Biochemist: The target is a cyanophycin synthase-like N-terminal domain-containing protein from Eggerthellaceae.

Its sequence: MSACDTAPLAIERLTVRADRLVCDVALAPGTPHRTSPLLMERVCAAHPHVPRHACVNDEGDTFAAVMNGTSLPHLLEHLVIDLQTQAAAQRDAVFVGTTEWTDERAGRARIEVSFIDDLVALRAFRDAIAFLNAAVVR

The starting minibinder: QEIEFDFKKKIIKSSFLKKDIEINFSDKKLSKEALFEIAFLILQKKVVNLKFIEINGKKVKIEYIKQ

Predicted structure:
């Protein structure tokens, strides 16, 4: 069994609705469910604005407050938001997202992210999951 | 008013498509990149009535699921 066949995160379903994209993602067996400081060093080198994202959490008002110990699906949400922000023509574009475990023991989660342009959002999911999978295995 | 791309089952469902689209090809392996490319083409509304599409030089058959 090669490592290429068992990516840490796999998108199982993407649903495009009028105002948001819904992503059902599964973690492969053996994939850590949570981020680590080492992972986040690699992530922030490529995505330096992610820590400053507004984020409703129990520790503070930004992603930085939780980023070194949050779920991998939650990190994926913020990577998608960051990529959409980079692609947006409007400097004041706002993207909102949510992430929840649908079955935490099984490593299944649901991510919802708003979009202005559904093609940009779809590309953001493709690129974010590819980046995250590469970062996790390094 | 939604479109669902089921990457695991390789089925596309939508309220604005007349029938679900089931994706088949002779090679049972379909890379993640190919699945995204199919999603891009369908979202751009280019794959409404096509029988197949070409991705990376490979034909992917599009079949409508009977009701």

Structural biologist: All structures and outcomes here are computed, so the verdicts reflect predicted interface scores, not measured affinities.

Biochemist: The first step is E2D+I3L+A39G. In the binder, Glu2 touches target Thr15 and forms a salt bridge with Arg17, Ile3 shares a backbone hydrogen bond with target Val16, and Ala39 grazes target Leu122. What happens?

Structural biologist: The modelled interface improves greatly, and all three substitutions are kept. Leu3 retains the bond and adds packing against Val16, Asp2 loses the salt bridge, and Gly39 still grazes Leu122. Binder Phe5 shifts its packing from target Val16 to Leu14 and Leu122, while binder Lys8 loses its bonds to target Glu12. A better hydrophobic fit may be responsible, but no single substitution can take the credit.

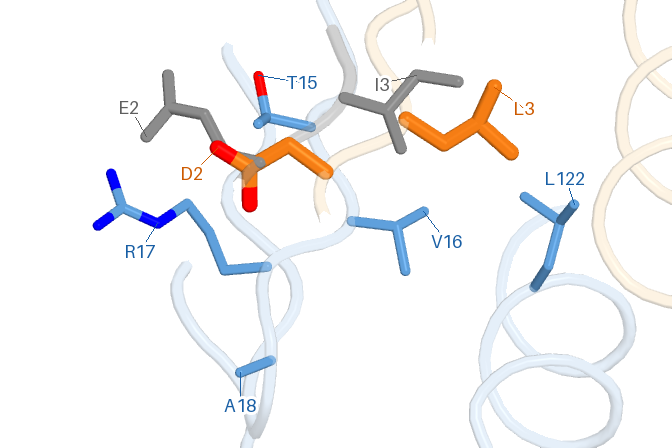
I3L and E2D near target Thr15, Val16 and Arg17, with old side chains gray, new ones orange and target residues blue. Throughout, dashed lines are the polar contacts of just the one model drawn; the text counts only contacts that most of the models share.

Biochemist: What about F5R? Phe5, in the binder's first strand, hydrogen-bonds to the backbone of target Leu14 and rests against Leu14 and Leu122.

Structural biologist: It is far inferior by the score to the best design so far, with no reliable placement on the target. A charge probably sits poorly between those leucines.

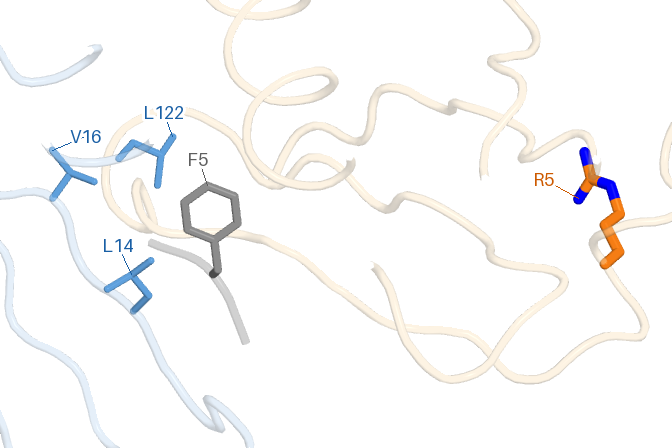
F5R, overlaid on the earlier pose, with target Leu14, Val16 and Leu122.

Biochemist: And F7Y? This binder loop residue touches target Ile11, Glu12 and Leu14, with a backbone hydrogen bond to Glu12.

Structural biologist: The modelled interface deteriorates sharply, and the binder's position becomes uncertain. Tyrosine adds only a hydroxyl, which may lack room or a polar partner here.

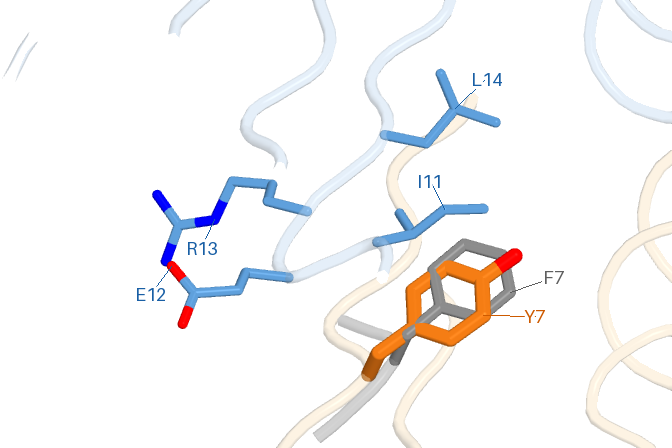
F7Y beside target Ile11, Glu12 and Leu14.

Biochemist: Next is D2I+E4Q+F36Q. Asp2 brushes target Val16, Arg17 and Ala18, Glu4 forms a salt bridge with target Arg13, and Phe36, on the binder's helix, lies against target Leu14, Leu122 and Arg126.

Structural biologist: By the score, this is far inferior, and no dependable complex emerges. Losing the salt bridge or the ring could matter, but this step cannot separate the effects.

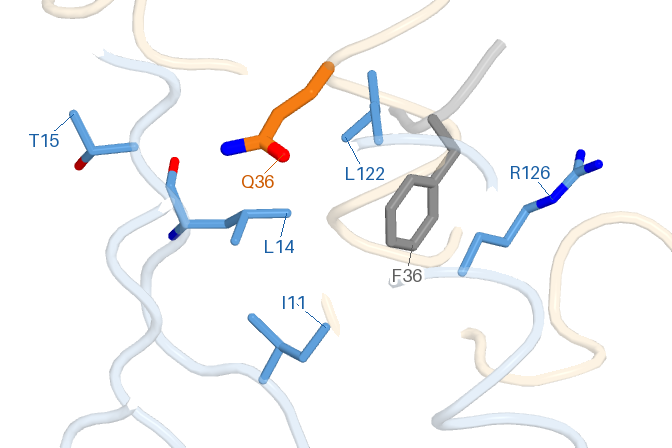
F36Q, overlaid on the earlier pose, with target Leu14, Leu122 and Arg126.

Biochemist: How does F36V alone fare against those same leucines and arginine?

Structural biologist: The modelled interface deteriorates badly, leaving no trustworthy pose. Valine is hydrophobic, but probably too short to span the patch.

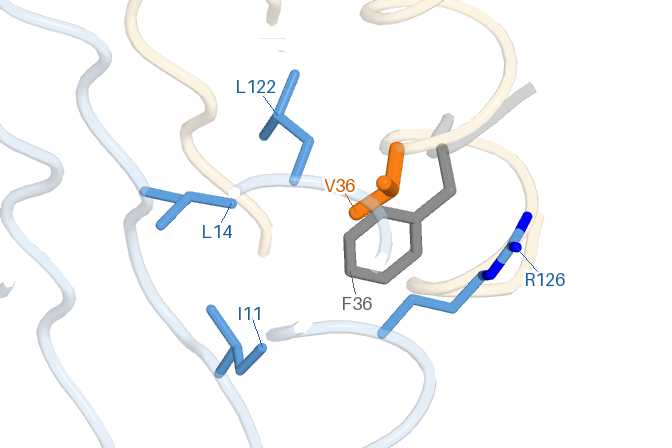
F36V near target Ile11, Leu14, Leu122 and Arg126.

Biochemist: And F36R, which puts a long side chain in place of that ring?

Structural biologist: It is far inferior by the score, and its placement is unresolved. A positive charge seems ill suited to a leucine patch bordered by target Arg126.

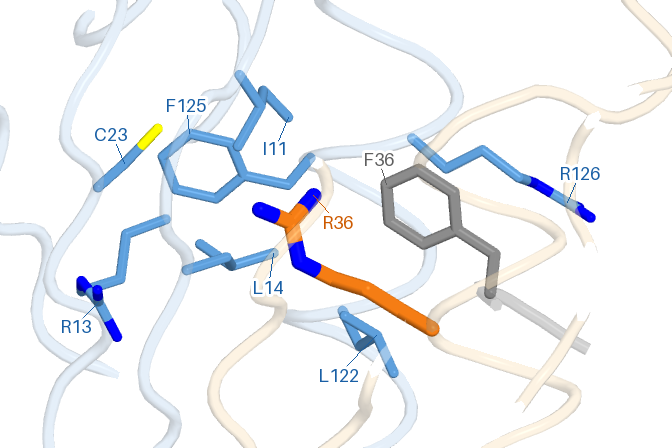
F36R, overlaid on the earlier pose, with target Leu14, Leu122, Phe125 and Arg126.

Biochemist: What does F36L do at that patch?

Structural biologist: Again the modelled interface deteriorates greatly, with no convincing arrangement. Since even leucine falls short, the size and flat shape of phenylalanine probably matter.

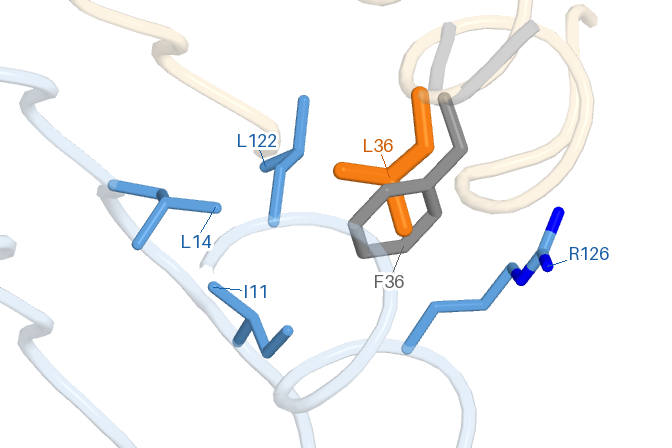
F36L beside target Ile11, Leu14, Leu122 and Arg126.

Biochemist: Now L3F. Binder Leu3 meets target Val16 through both side-chain packing and a backbone hydrogen bond.

Structural biologist: The variant is far inferior by the score and cannot be placed reliably. The ring may be too bulky where the strands pair.

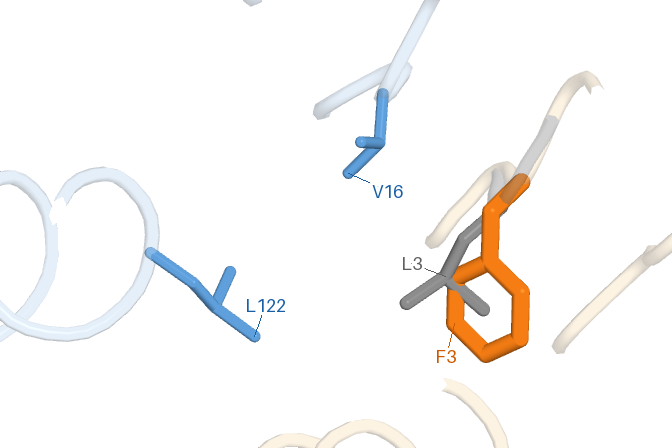
L3F near target Val16 and Leu122.

Biochemist: What about F40I? Phe40, on the binder's helix, covers target Leu119, Leu122, Arg123 and Arg126.

Structural biologist: The modelled interface deteriorates steeply. Ile40 still touches both leucines but neither arginine. Arginine offers a hydrocarbon stem and a flat end for packing, which the ring probably reaches more easily.

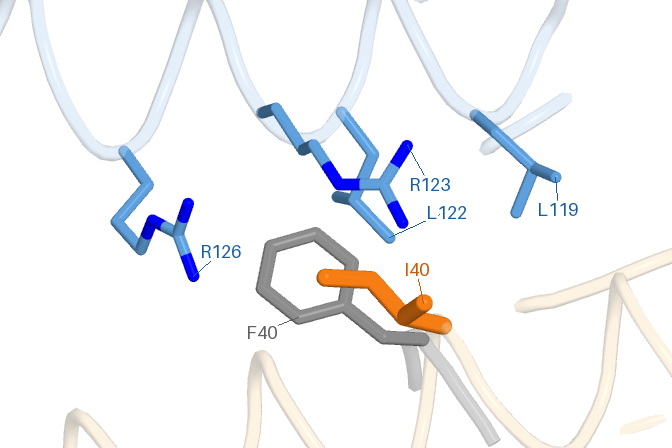
F40I with target Leu119, Leu122, Arg123 and Arg126.

Biochemist: And F40Q, facing the same leucines and arginines?

Structural biologist: It is far inferior by the score, with no settled pose. A polar amide presumably cannot replace the ring's broad nonpolar surface.

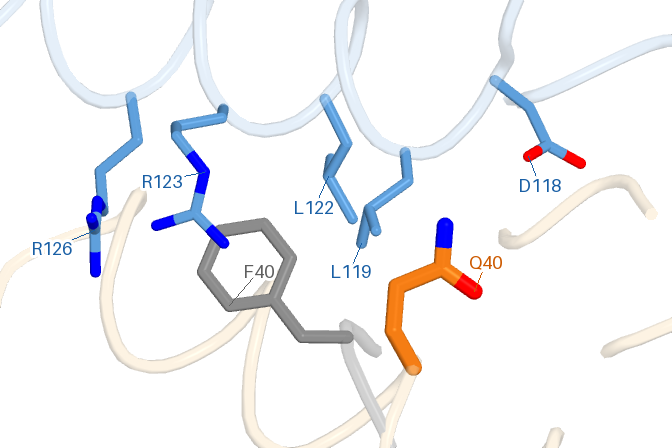
F40Q, overlaid on the earlier pose, with target Leu119, Leu122, Arg123 and Arg126.

Biochemist: One helical turn along comes L43Y. Binder Leu43 sits against target Asp118, Leu119 and Leu122.

Structural biologist: The modelled interface deteriorates severely, and no credible docking remains. Tyrosine may be too large for this spot.

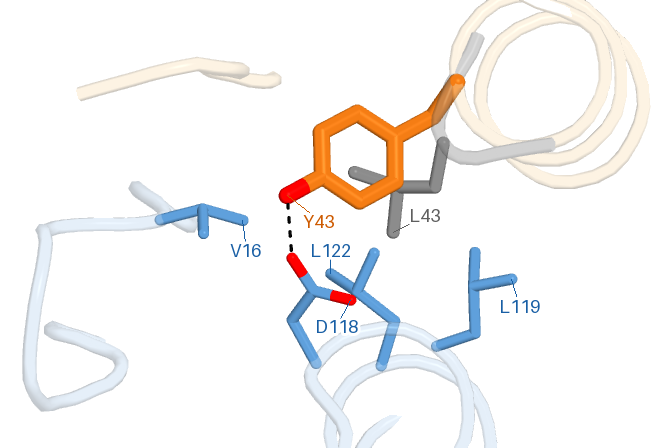
L43Y near target Val16, Asp118, Leu119 and Leu122.

Biochemist: How about D2E+F36E+I38L? Asp2 lies lightly by target Val16, Arg17 and Ala18, Phe36 covers target Leu14, Leu122 and Arg126, and binder Ile38 has no consistent target contact.

Structural biologist: The combination is far inferior by the score, and its pose is uncertain. Given the other substitutions at position 36, losing the ring is a likely cause, though it isn't isolated here.

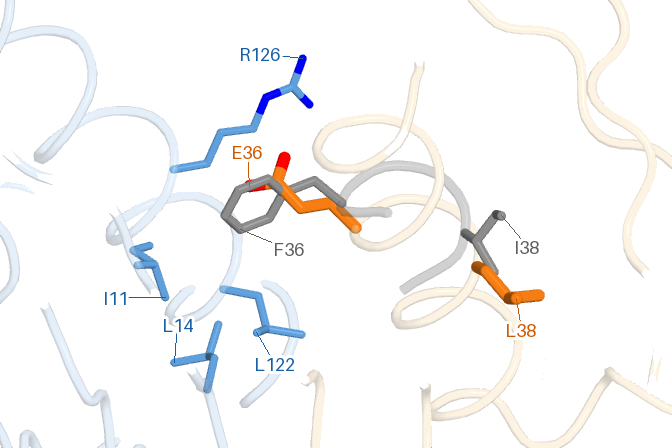
F36E and I38L with target Leu14, Leu122 and Arg126.

Biochemist: Next is F5I. Binder Phe5 has its backbone bond to target Leu14 and its packing against Leu14 and Leu122.

Structural biologist: This is superior by the score and becomes the best design so far. Ile5 keeps the backbone bond but loses that packing, and binder Asp2 comes near the like-charged target Asp118. Isoleucine generally suits strands, which may help, but the contacts don't explain the gain.

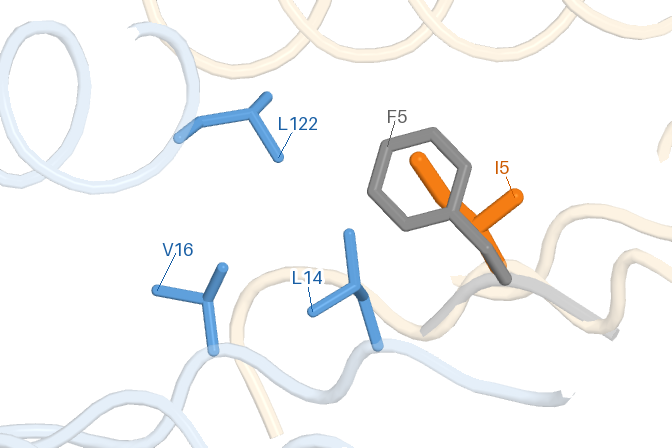
F5I beside target Leu14, Val16 and Leu122.

Biochemist: What of L3F+F7Y+F40M? Leu3 meets target Val16; Phe7 meets target Ile11, Glu12 and Leu14; and Phe40 meets target Leu119, Leu122, Arg123 and Arg126.

Structural biologist: The modelled interface deteriorates greatly, and the binder shifts. Phe3 and Tyr7 preserve the old contacts, but Met40 misses Arg126. Binder Leu43 leaves target Leu122, and binder Asp2 moves away from target Asp118. Any of the three could contribute, as L3F and F7Y each did badly alone.

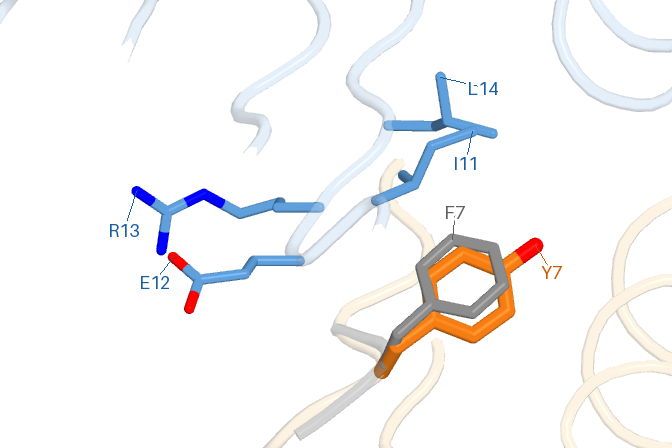
F7Y with target Ile11, Glu12, Arg13 and Leu14.

Biochemist: And V47F? Val47 lies in a binder loop, without persistent contact with the target.

Structural biologist: The modelled interface improves, so the substitution is carried forward. Phe47 makes no persistent contact either, which leaves the gain unexplained.

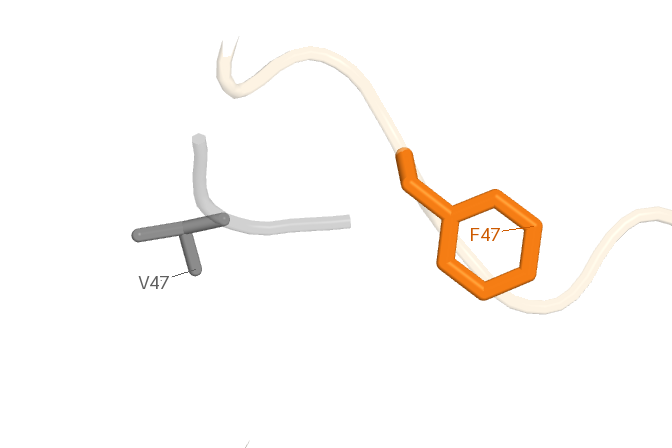
V47F, with the old binder overlaid on the new pose and no target residue close enough to draw.

Biochemist: What does L43F do? Binder Leu43 now touches target Asp118 and Leu119.

Structural biologist: It is far inferior by the score, although Phe43 keeps both contacts and adds target Val16 and Leu122. Together with the tyrosine result, that suggests an aromatic ring crowds this position.

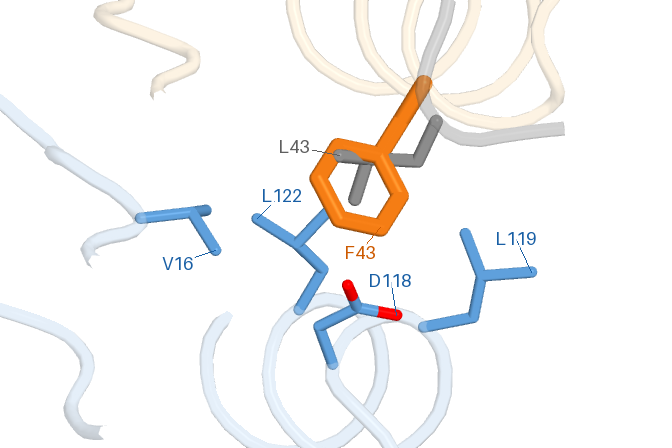
L43F near target Val16, Asp118, Leu119 and Leu122.

Biochemist: And G39I? Gly39, in the binder's helix, only skims target Leu122.

Structural biologist: The modelled interface deteriorates sharply. Ile39 packs against Leu122, and binder Ile5 and Phe36 gain packing with target Leu14 and Ile11, respectively. However, binder Gln1 leaves target Thr15, and binder Asp2 loses a backbone bond to target Val16, along with its proximity to Asp118. Added bulk may disturb the end of the strand pairing.

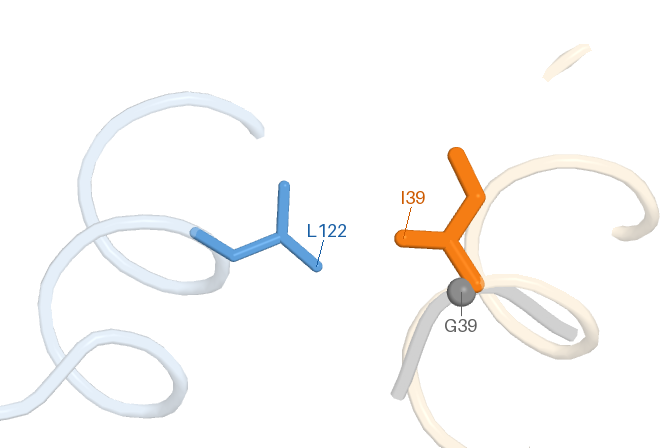
G39I beside target Leu122.

Biochemist: Which design is best overall?

Structural biologist: The one carrying E2D+I3L+F5I+A39G+V47F. It is far superior by the score to the start, and its interface is predicted with confidence.

Its sequence: QDLEIDFKKKIIKSSFLKKDIEINFSDKKLSKEALFEIGFLILQKKFVNLKFIEINGKKVKIEYIKQ

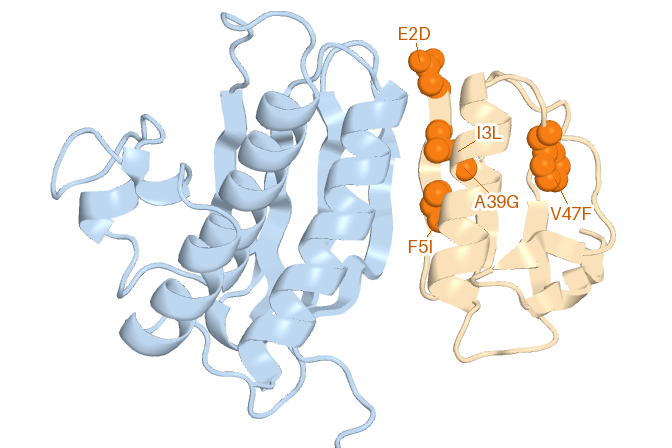
The final complex, with the target pale blue, the binder pale orange and side chains that differ from the start as orange spheres.

Biochemist: So what does this target want from a binder?

Structural biologist: The predictions favor a strand and loop that pair with the target's backbone: binder Asp2 and Leu3 with target Val16, Ile5 with target Leu14, and Phe7 with target Glu12. Aliphatic side chains suit positions 3 and 5, and phenylalanine suits 7.

They also favor a binder helix presenting Phe36 and Phe40 to target Leu122, Arg126 and their neighbors, with tiny Gly39 between them and Leu43 against target Asp118 and Leu119. Salt bridges join binder Asp6, Lys8 and Glu37 to target Arg13, Glu12 and Arg126, respectively, though no step tests them directly. Binder Phe47 is favored for unclear reasons.

The predictions argue against replacing the rings at binder positions 36 and 40, and against arginine at 5, tyrosine at 7, aromatics at 3 or 43, and isoleucine's bulk at 39. Extra contacts alone do not guarantee a better modelled interface.